# Shaping a minibinder against a Campylobacterales molybdenum metabolism regulator

The target was a molybdenum metabolism regulator from Campylobacterales, possibly just one domain of it, and the binder was an 87-residue minibinder.

Target sequence: MKLKSYLSCKTTLYREVRGKVRYYSLALYPTLFNEFLLVREFGGIKNKKPTRIIKEYFSHMEDAVFLFDRISSDKKRKGYSLLH

Starting design: NLYKYMLYLKKNNNEDTLLRLSLMILLGLPPGQRYIIDEEVGEPDAEDAAAAADDAADAAAAGIPVFDKKELLPVADKAIELLKKQQ

Co-folded model of the target and the binder:
């Protein structure tokens, strides 16, 4: 079964600071050039637009996955969580 | 024809592919090299600045080139002009 478009993986983490909820999103995508794209996006949950979008391109999927996992862990240590 | 393709990308607002090709043409940045395109979209607050600083420190430690998207968009126009002259 091959319904997976599959290298796509996304998580959004949340943190409340002084009554305002902020988010940090991580998403992995393949590209047309046999690259792997990690998108980092963050801002306030009530805002219409993110504050910042950071796109990093990798040649090897394992490097992208490693960074995805590391950032997720780092943000969780800083008080971000899946629950909001 | 690469020139026509890049004009098509610009017309259709396919910024990611357009910038990728511009980096290849003008900076010789081939597929498989690790790099960052960074875009400030909204007004940062203190938490945004802290998050951006963390991300920038990680990139600097890894020696990964970082491109500001606003500065790259005019570069795409220069790449298109270069290709036009080579026709």
């Amino acid at each position: 079964m091959k319904l997976k478009s599959y290298l796509s993986c996304k998580t959004t983490l949340y943190r409340e600071v002084r009554g305002k909820v902020r988010y940090y999103s991580l998403a992995l995508y393949p590209t047309l050039f046999n690259e792997f794209l990690l998108v980092r996006e963050f801002g306030g949950i009530k805002n219409k637009k993110p504050t910042r979008i950071i796109k990093e391109y990798f040649s090897h999927m394992e490097d992208a996955v490693f960074l995805f996992d590391r950032i997720s862990s780092d943000k969780k240590r800083k008080g971000y969580s899946l629950l909001h | 024809n690469l020139y026509k393709y890049m004009l098509y990308l610009k017309k259709n607002n396919n910024e990611d592919t357009l910038l990728r090709l511009s980096l290849m043409i003008l900076l010789g940045l081939p597929p498989g090299q690790r790099y960052i395109i960074d875009e400030e979209v909204g007004e940062p607050d203190a938490e945004d600045a802290a998050a951006a600083a963390d991300d920038a420190a990680d990139a600097a430690a890894a020696g990964i080139p970082v491109f500001d998207k606003k500065e790259l968009l005019p570069v795409a126009d220069k790449a298109i002009e270069l290709l036009k002259k080579q026709q």

Every complex here was modeled, so structures and binding outcomes alike are predictions, not measurements.

The starting design laid its first strand alongside a target strand, with binder Y35, I37 and E39 making backbone hydrogen bonds to target Y57, K55 and I53. On one side, the binder's second helix rested against target F33 and E35. On the other, its acidic third helix covered target F42 and reached several arginines and a lysine. Each variant was made from, and compared with, the best design up to that point, called the working design.

## 1. E39F and P44T

Binder E39 paired its backbone with target I53, while P44, in the following loop, only grazed target T51. The E39F/P44T variant was predicted to lose much of its affinity. It could not be placed reliably on the target. Either change might have disturbed the strand or its exit loop, and their effects could not be separated.

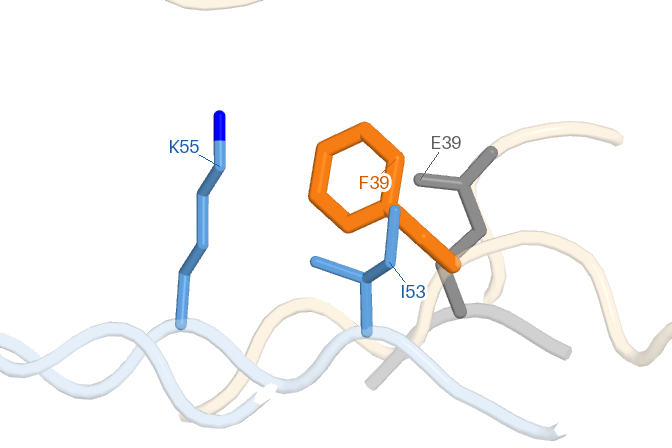
E39F near target I53 and K55, with the old side chain gray, the new one orange and target residues blue. Here and below, any dashes link polar atoms that lie close in one sampled model; the text follows the consensus of the predictions, so the two can differ.

## 2. D38P

Binder D38, within the pairing strand, formed a salt bridge with target R52. With D38P, the binder was expected to hold the target far more loosely. No dependable binding arrangement emerged. Proline removes the charge, lacks a backbone NH and restricts the chain's shape, so it probably suited this strand poorly.

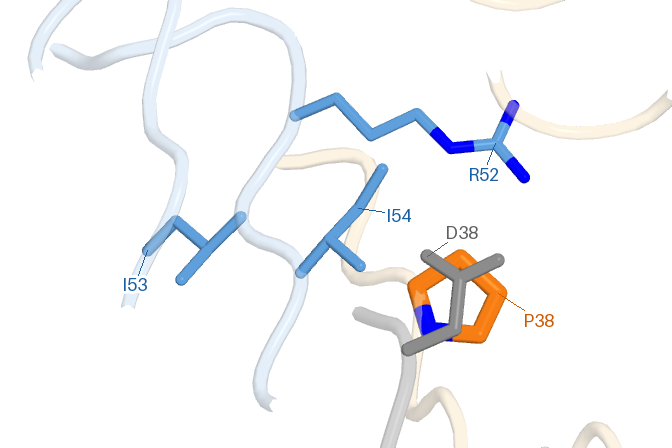
D38P with target R52, I53 and I54.

## 3. I37D

Binder I37 made backbone hydrogen bonding to target K55 and leaned against target Y57. I37D sharply reduced predicted binding, leaving the binder's placement uncertain. Aspartate favors strands less than isoleucine does and offers little nonpolar surface to an aromatic ring, and either could have mattered.

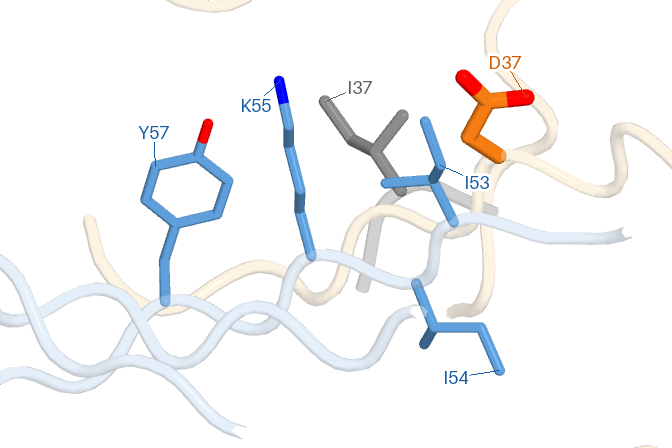
I37D, overlaid on the earlier design's pose, with target I53, I54, K55 and Y57.

## 4. R34M

Just before the strand, binder R34 formed a salt bridge with target E56 and lay against target F58. The R34M variant lost affinity in the prediction. Methionine kept the F58 contact but could not pair with E56, suggesting that a long nonpolar chain did only part of arginine's job.

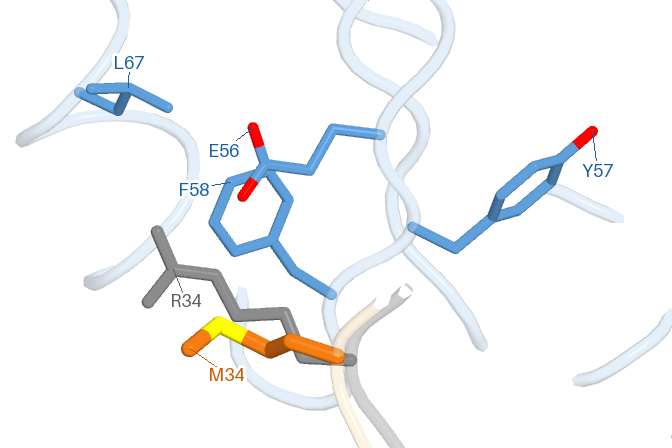
R34M with target E56, Y57, F58 and L67.

## 5. N13G

Binder N13 sat in a loop without lasting target contact. With N13G, the binder was predicted to bind about as tightly as the working design. Glycine made no steady contact either, so the loop apparently tolerated the added flexibility. The change was not kept.

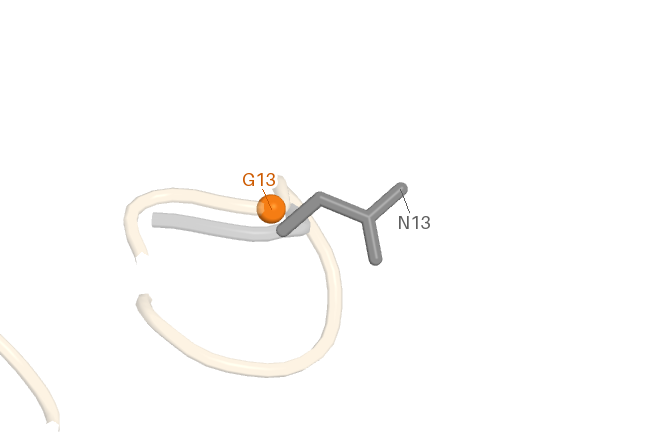
N13G, with no target residue close enough to draw.

## 6. M24E

Binder M24, in the second helix, had no consistent contact with the target. M24E boosted predicted binding and entered the working design. The glutamate also stayed clear of the target, although binder E40 gained a salt bridge with target R52. Extra negative charge may have suited this basic target, but no direct contact explained the gain.

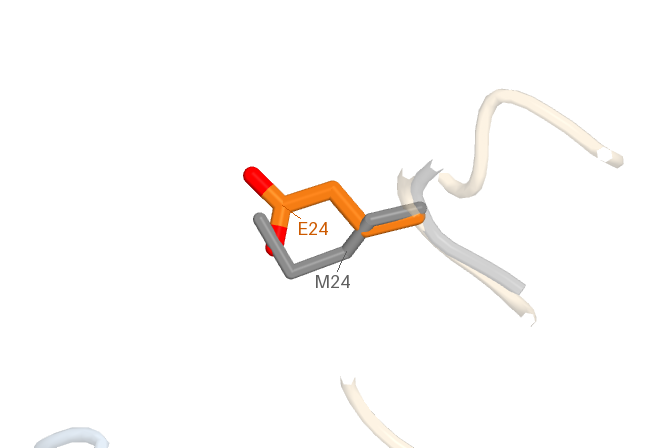
M24E, with no target residue within drawing range.

## 7. R20Y

Binder R20, also in the second helix, lay against target F33 and E35 and formed a salt bridge with the latter. The R20Y variant was computed to lose affinity. Tyrosine touched both residues but gave up the charge pair, a likely cause.

Contacts shifted elsewhere too. Binder E40 lost target R52, binder E47 traded target R15 for target K20, and binder D48 left target F42, while binder D55 settled against target Y24 and F42.

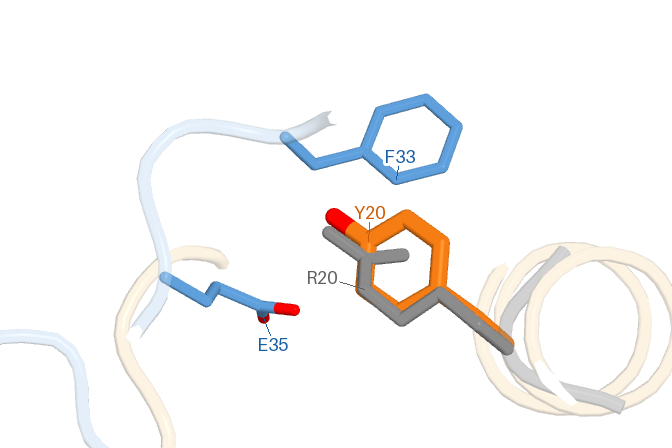
R20Y with target F33 and E35.

## 8. R34K

Binder R34, which paired with target E56 and covered target F58, was changed to lysine. The modeled binder held the target more loosely. Lysine still touched F58, but its salt bridge went to target D63. As with methionine, the E56 pairing was missing, suggesting that arginine's reach and geometry mattered beyond its charge.

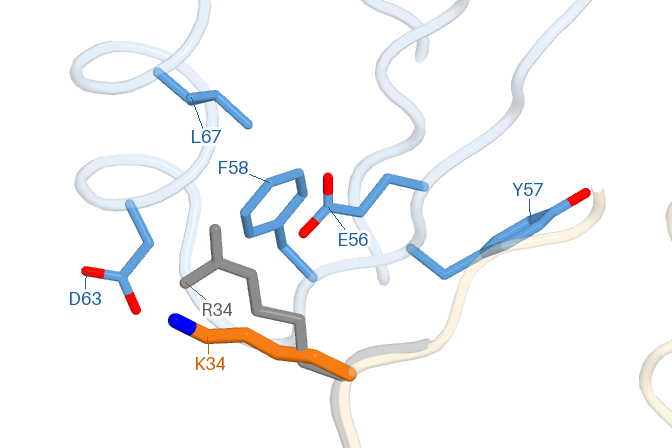
R34K with target E56, Y57, F58, D63 and L67.

## 9. R34V

The same binder arginine, spanning target E56 and F58, was changed to valine. R34V greatly reduced predicted binding, and no trustworthy placement was found. Short, branched valine cannot pair with E56 and probably reached F58 poorly too, which would explain a steeper loss than with methionine or lysine.

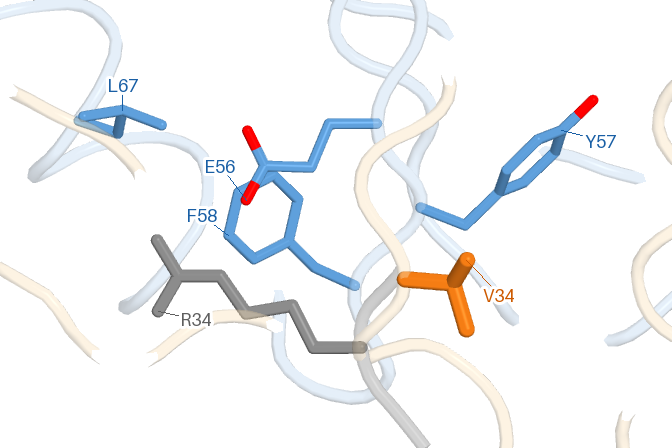
R34V with target E56, Y57, F58 and L67.

## 10. I37W and I64R

Binder I37 paired its backbone with target K55, and I64, in a later loop, just brushed target E56. The I37W/I64R variant was predicted to lose much of its affinity, and its position on the target was unresolved. Tryptophan may have crowded the strand junction, or arginine may have disrupted the binder's own packing, but neither was tested alone.

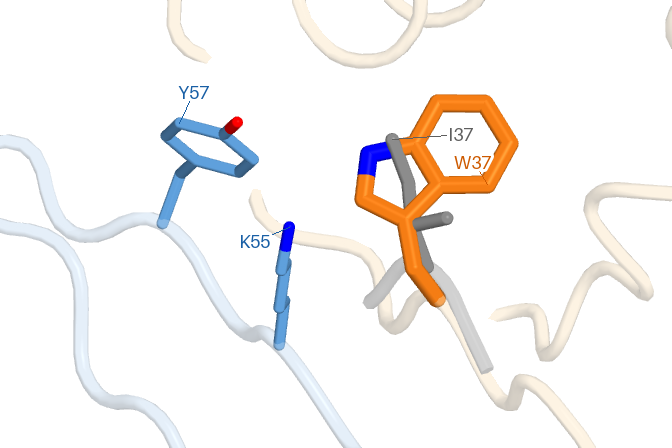
I37W with target K55 and Y57.

## 11. D55V

Binder D55, in the third helix, hydrogen-bonded to target Y24, formed a salt bridge with target R40, and pressed against R40 and target I54. With D55V, the binder was predicted to bind more tightly, and valine joined M24E in the working design.

Valine lost both polar interactions but stayed against R40 and I54. Burying a carboxylate means stripping away its water, a cost that its partners may not have repaid here. A small nonpolar group probably better suited the isoleucine and the arginine's hydrocarbon stem.

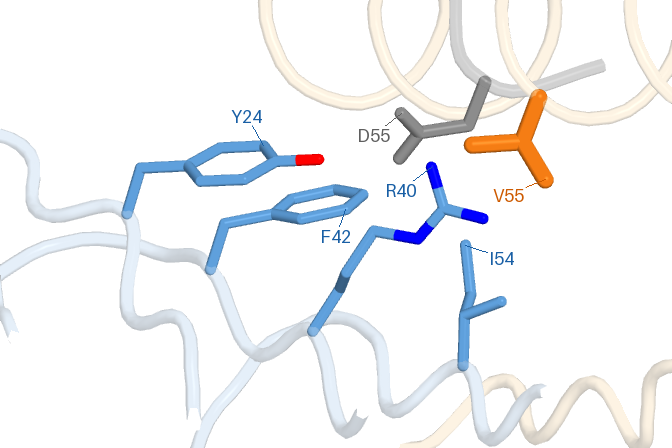
D55V with target Y24, R40, F42 and I54.

## 12. I25V and A51D

Binder I25, in the second helix, made no steady target contact, while A51, in the third, rested on target F42. Together, I25V and A51D left predicted binding essentially unaltered, and neither was kept.

Valine stayed off the interface. Aspartate formed salt bridges with target R22 and K75, hydrogen-bonded to target Y80, and touched target Y24 and F42. The cost of burying a charge, or an effect of I25V, may have offset these additions.

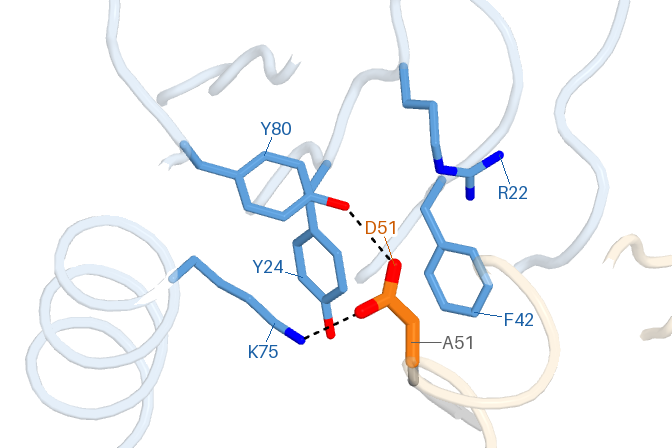
A51D with target R22, Y24, F42, K75 and Y80.

## 13. D38P

Binder D38, still paired with target R52, was changed to proline in the updated working design. This variant was predicted to suffer a large loss of affinity. Proline only skimmed target I53 and I54. New hydrogen bonds, from binder G42 to the target P50 backbone and from binder E47 to target Y80, apparently could not offset the missing salt bridge and likely strand strain.

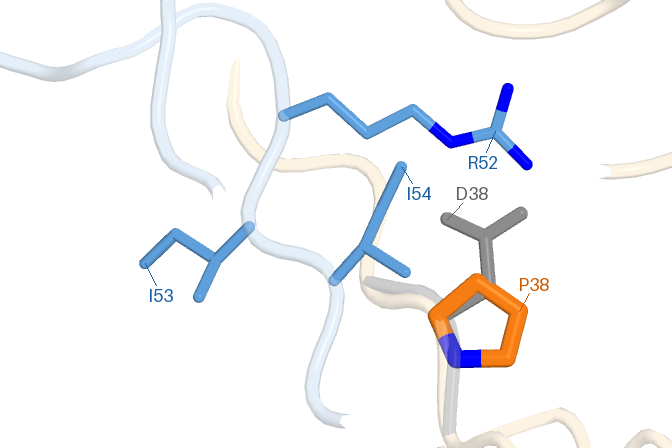
D38P beside target R52, I53 and I54.

## 14. Q33E and E47A

Binder Q33, in the loop before the strand, grazed target Y57. Binder E47, in the third helix, formed a salt bridge with target R15 and lay against target R22. With Q33E and E47A, the binder was expected to bind more loosely.

The new glutamate still just brushed Y57, alanine made no lasting contact, and binder K69 came close to the like-charged target K55. Losing E47's interactions was a plausible cause, though neither change was isolated.

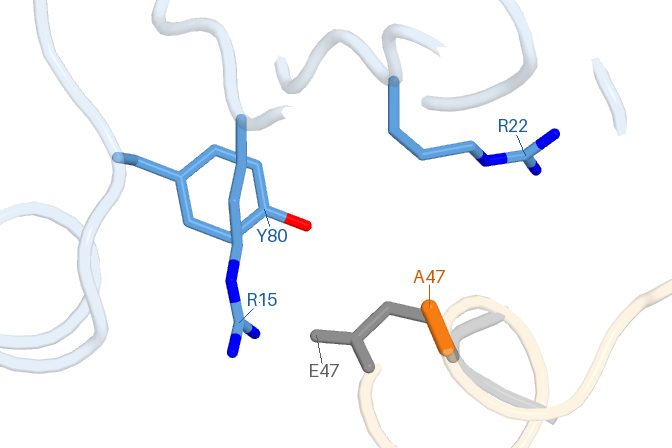
E47A with target R15, R22 and Y80.

## 15. F67Y

Binder F67, on the second strand, had no regular contact with the target. F67Y did not appreciably alter predicted binding and was not retained. Tyrosine found no steady partner on the target either, so its added hydroxyl presumably mattered little.

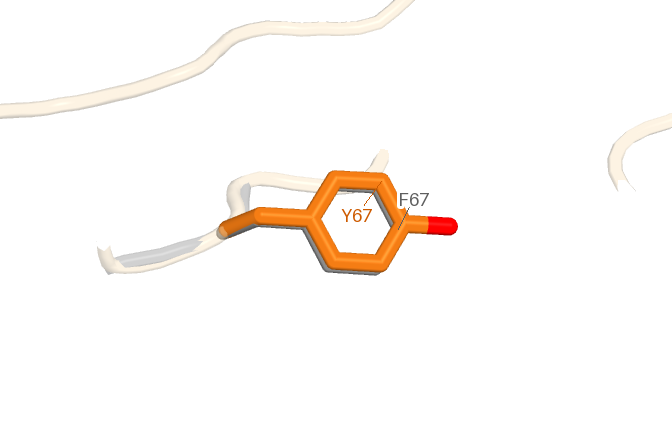
F67Y, with no target residue near enough to show.

## 16. K11E

Binder K11, in the first helix, made no sustained target contact. The K11E variant roughly kept its predicted affinity and was not carried forward. Glutamate likewise stayed off the interface, suggesting that added negative charge did not help at every position.

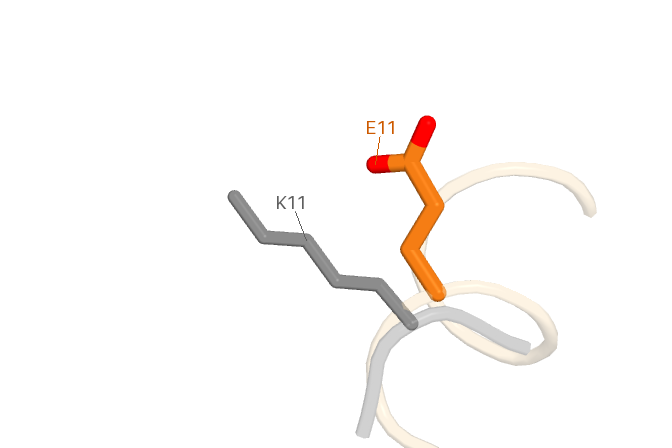
K11E, with no target residue close enough to draw.

## 17. N14D and L26Y

Neither binder N14, in a loop, nor L26, in the second helix, touched the target steadily. With N14D and L26Y, the binder was predicted to bind more tightly, and both entered the working design. Neither new residue made lasting target contact, so the contacts left the gain unexplained. One or both may have steadied the binder's fold.

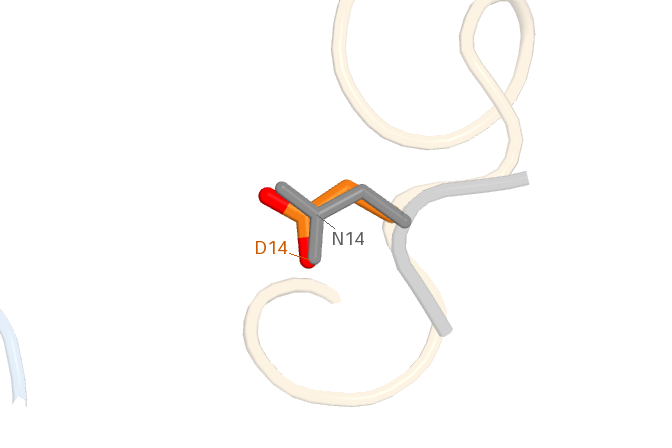
N14D, with no target residue within drawing range.

## 18. D38P

Binder D38 still formed its salt bridge with target R52 when proline was tried in this working design. D38P greatly reduced predicted binding and was discarded. Proline lightly touched target I53 and I54, and binder G42 gained a backbone hydrogen bond with target P50. Lost charge and a constrained backbone remained the likely reasons.

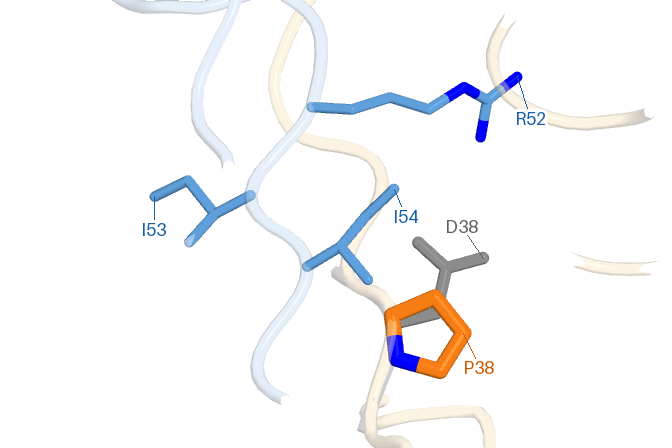
D38P alongside target R52, I53 and I54.

## What this target wants from a binder

The best design was variant 17, carrying N14D, M24E, L26Y and D55V. Its predicted binding was far better than the starting design's, and its interface was modeled with confidence.

Final design: NLYKYMLYLKKNNDEDTLLRLSLEIYLGLPPGQRYIIDEEVGEPDAEDAAAAADVAADAAAAGIPVFDKKELLPVADKAIELLKKQQ

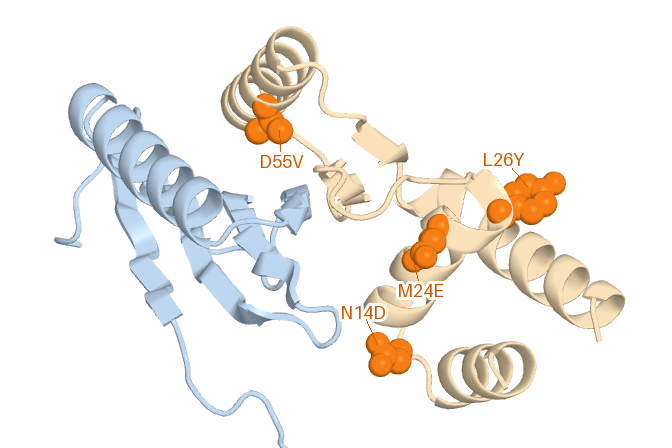
The whole final complex, with the target pale blue, the binder pale orange and side chains that differ from the start as orange spheres.

The predictions favor an intact binder strand, with positions 35, 37 and 39 pairing against target Y57, K55 and I53. They favor keeping isoleucine at binder 37 and aspartate at 38, facing target R52. Arginine was preferred at binder 20 and 34, where it combined contact with target F33 or F58 with a salt bridge to target E35 or E56.

Along the third helix, the predictions favor a small nonpolar residue at binder 55, against target R40 and I54, while alanine sufficed at 51. Acidic binder residues 45, 47, 48 and 54 met target R15, R22 and K78, though none was tested alone. Binder E24 and the D14/Y26 pair appeared to help indirectly.

The predictions argue against proline at binder 38, aspartate at 37, replacing either of those binder arginines, and the combinations E39F/P44T, I37W/I64R and Q33E/E47A. They also caution against judging a design by its salt bridges alone, since giving one up improved predicted binding at binder 55, while the variant that added them at 51 gained nothing overall.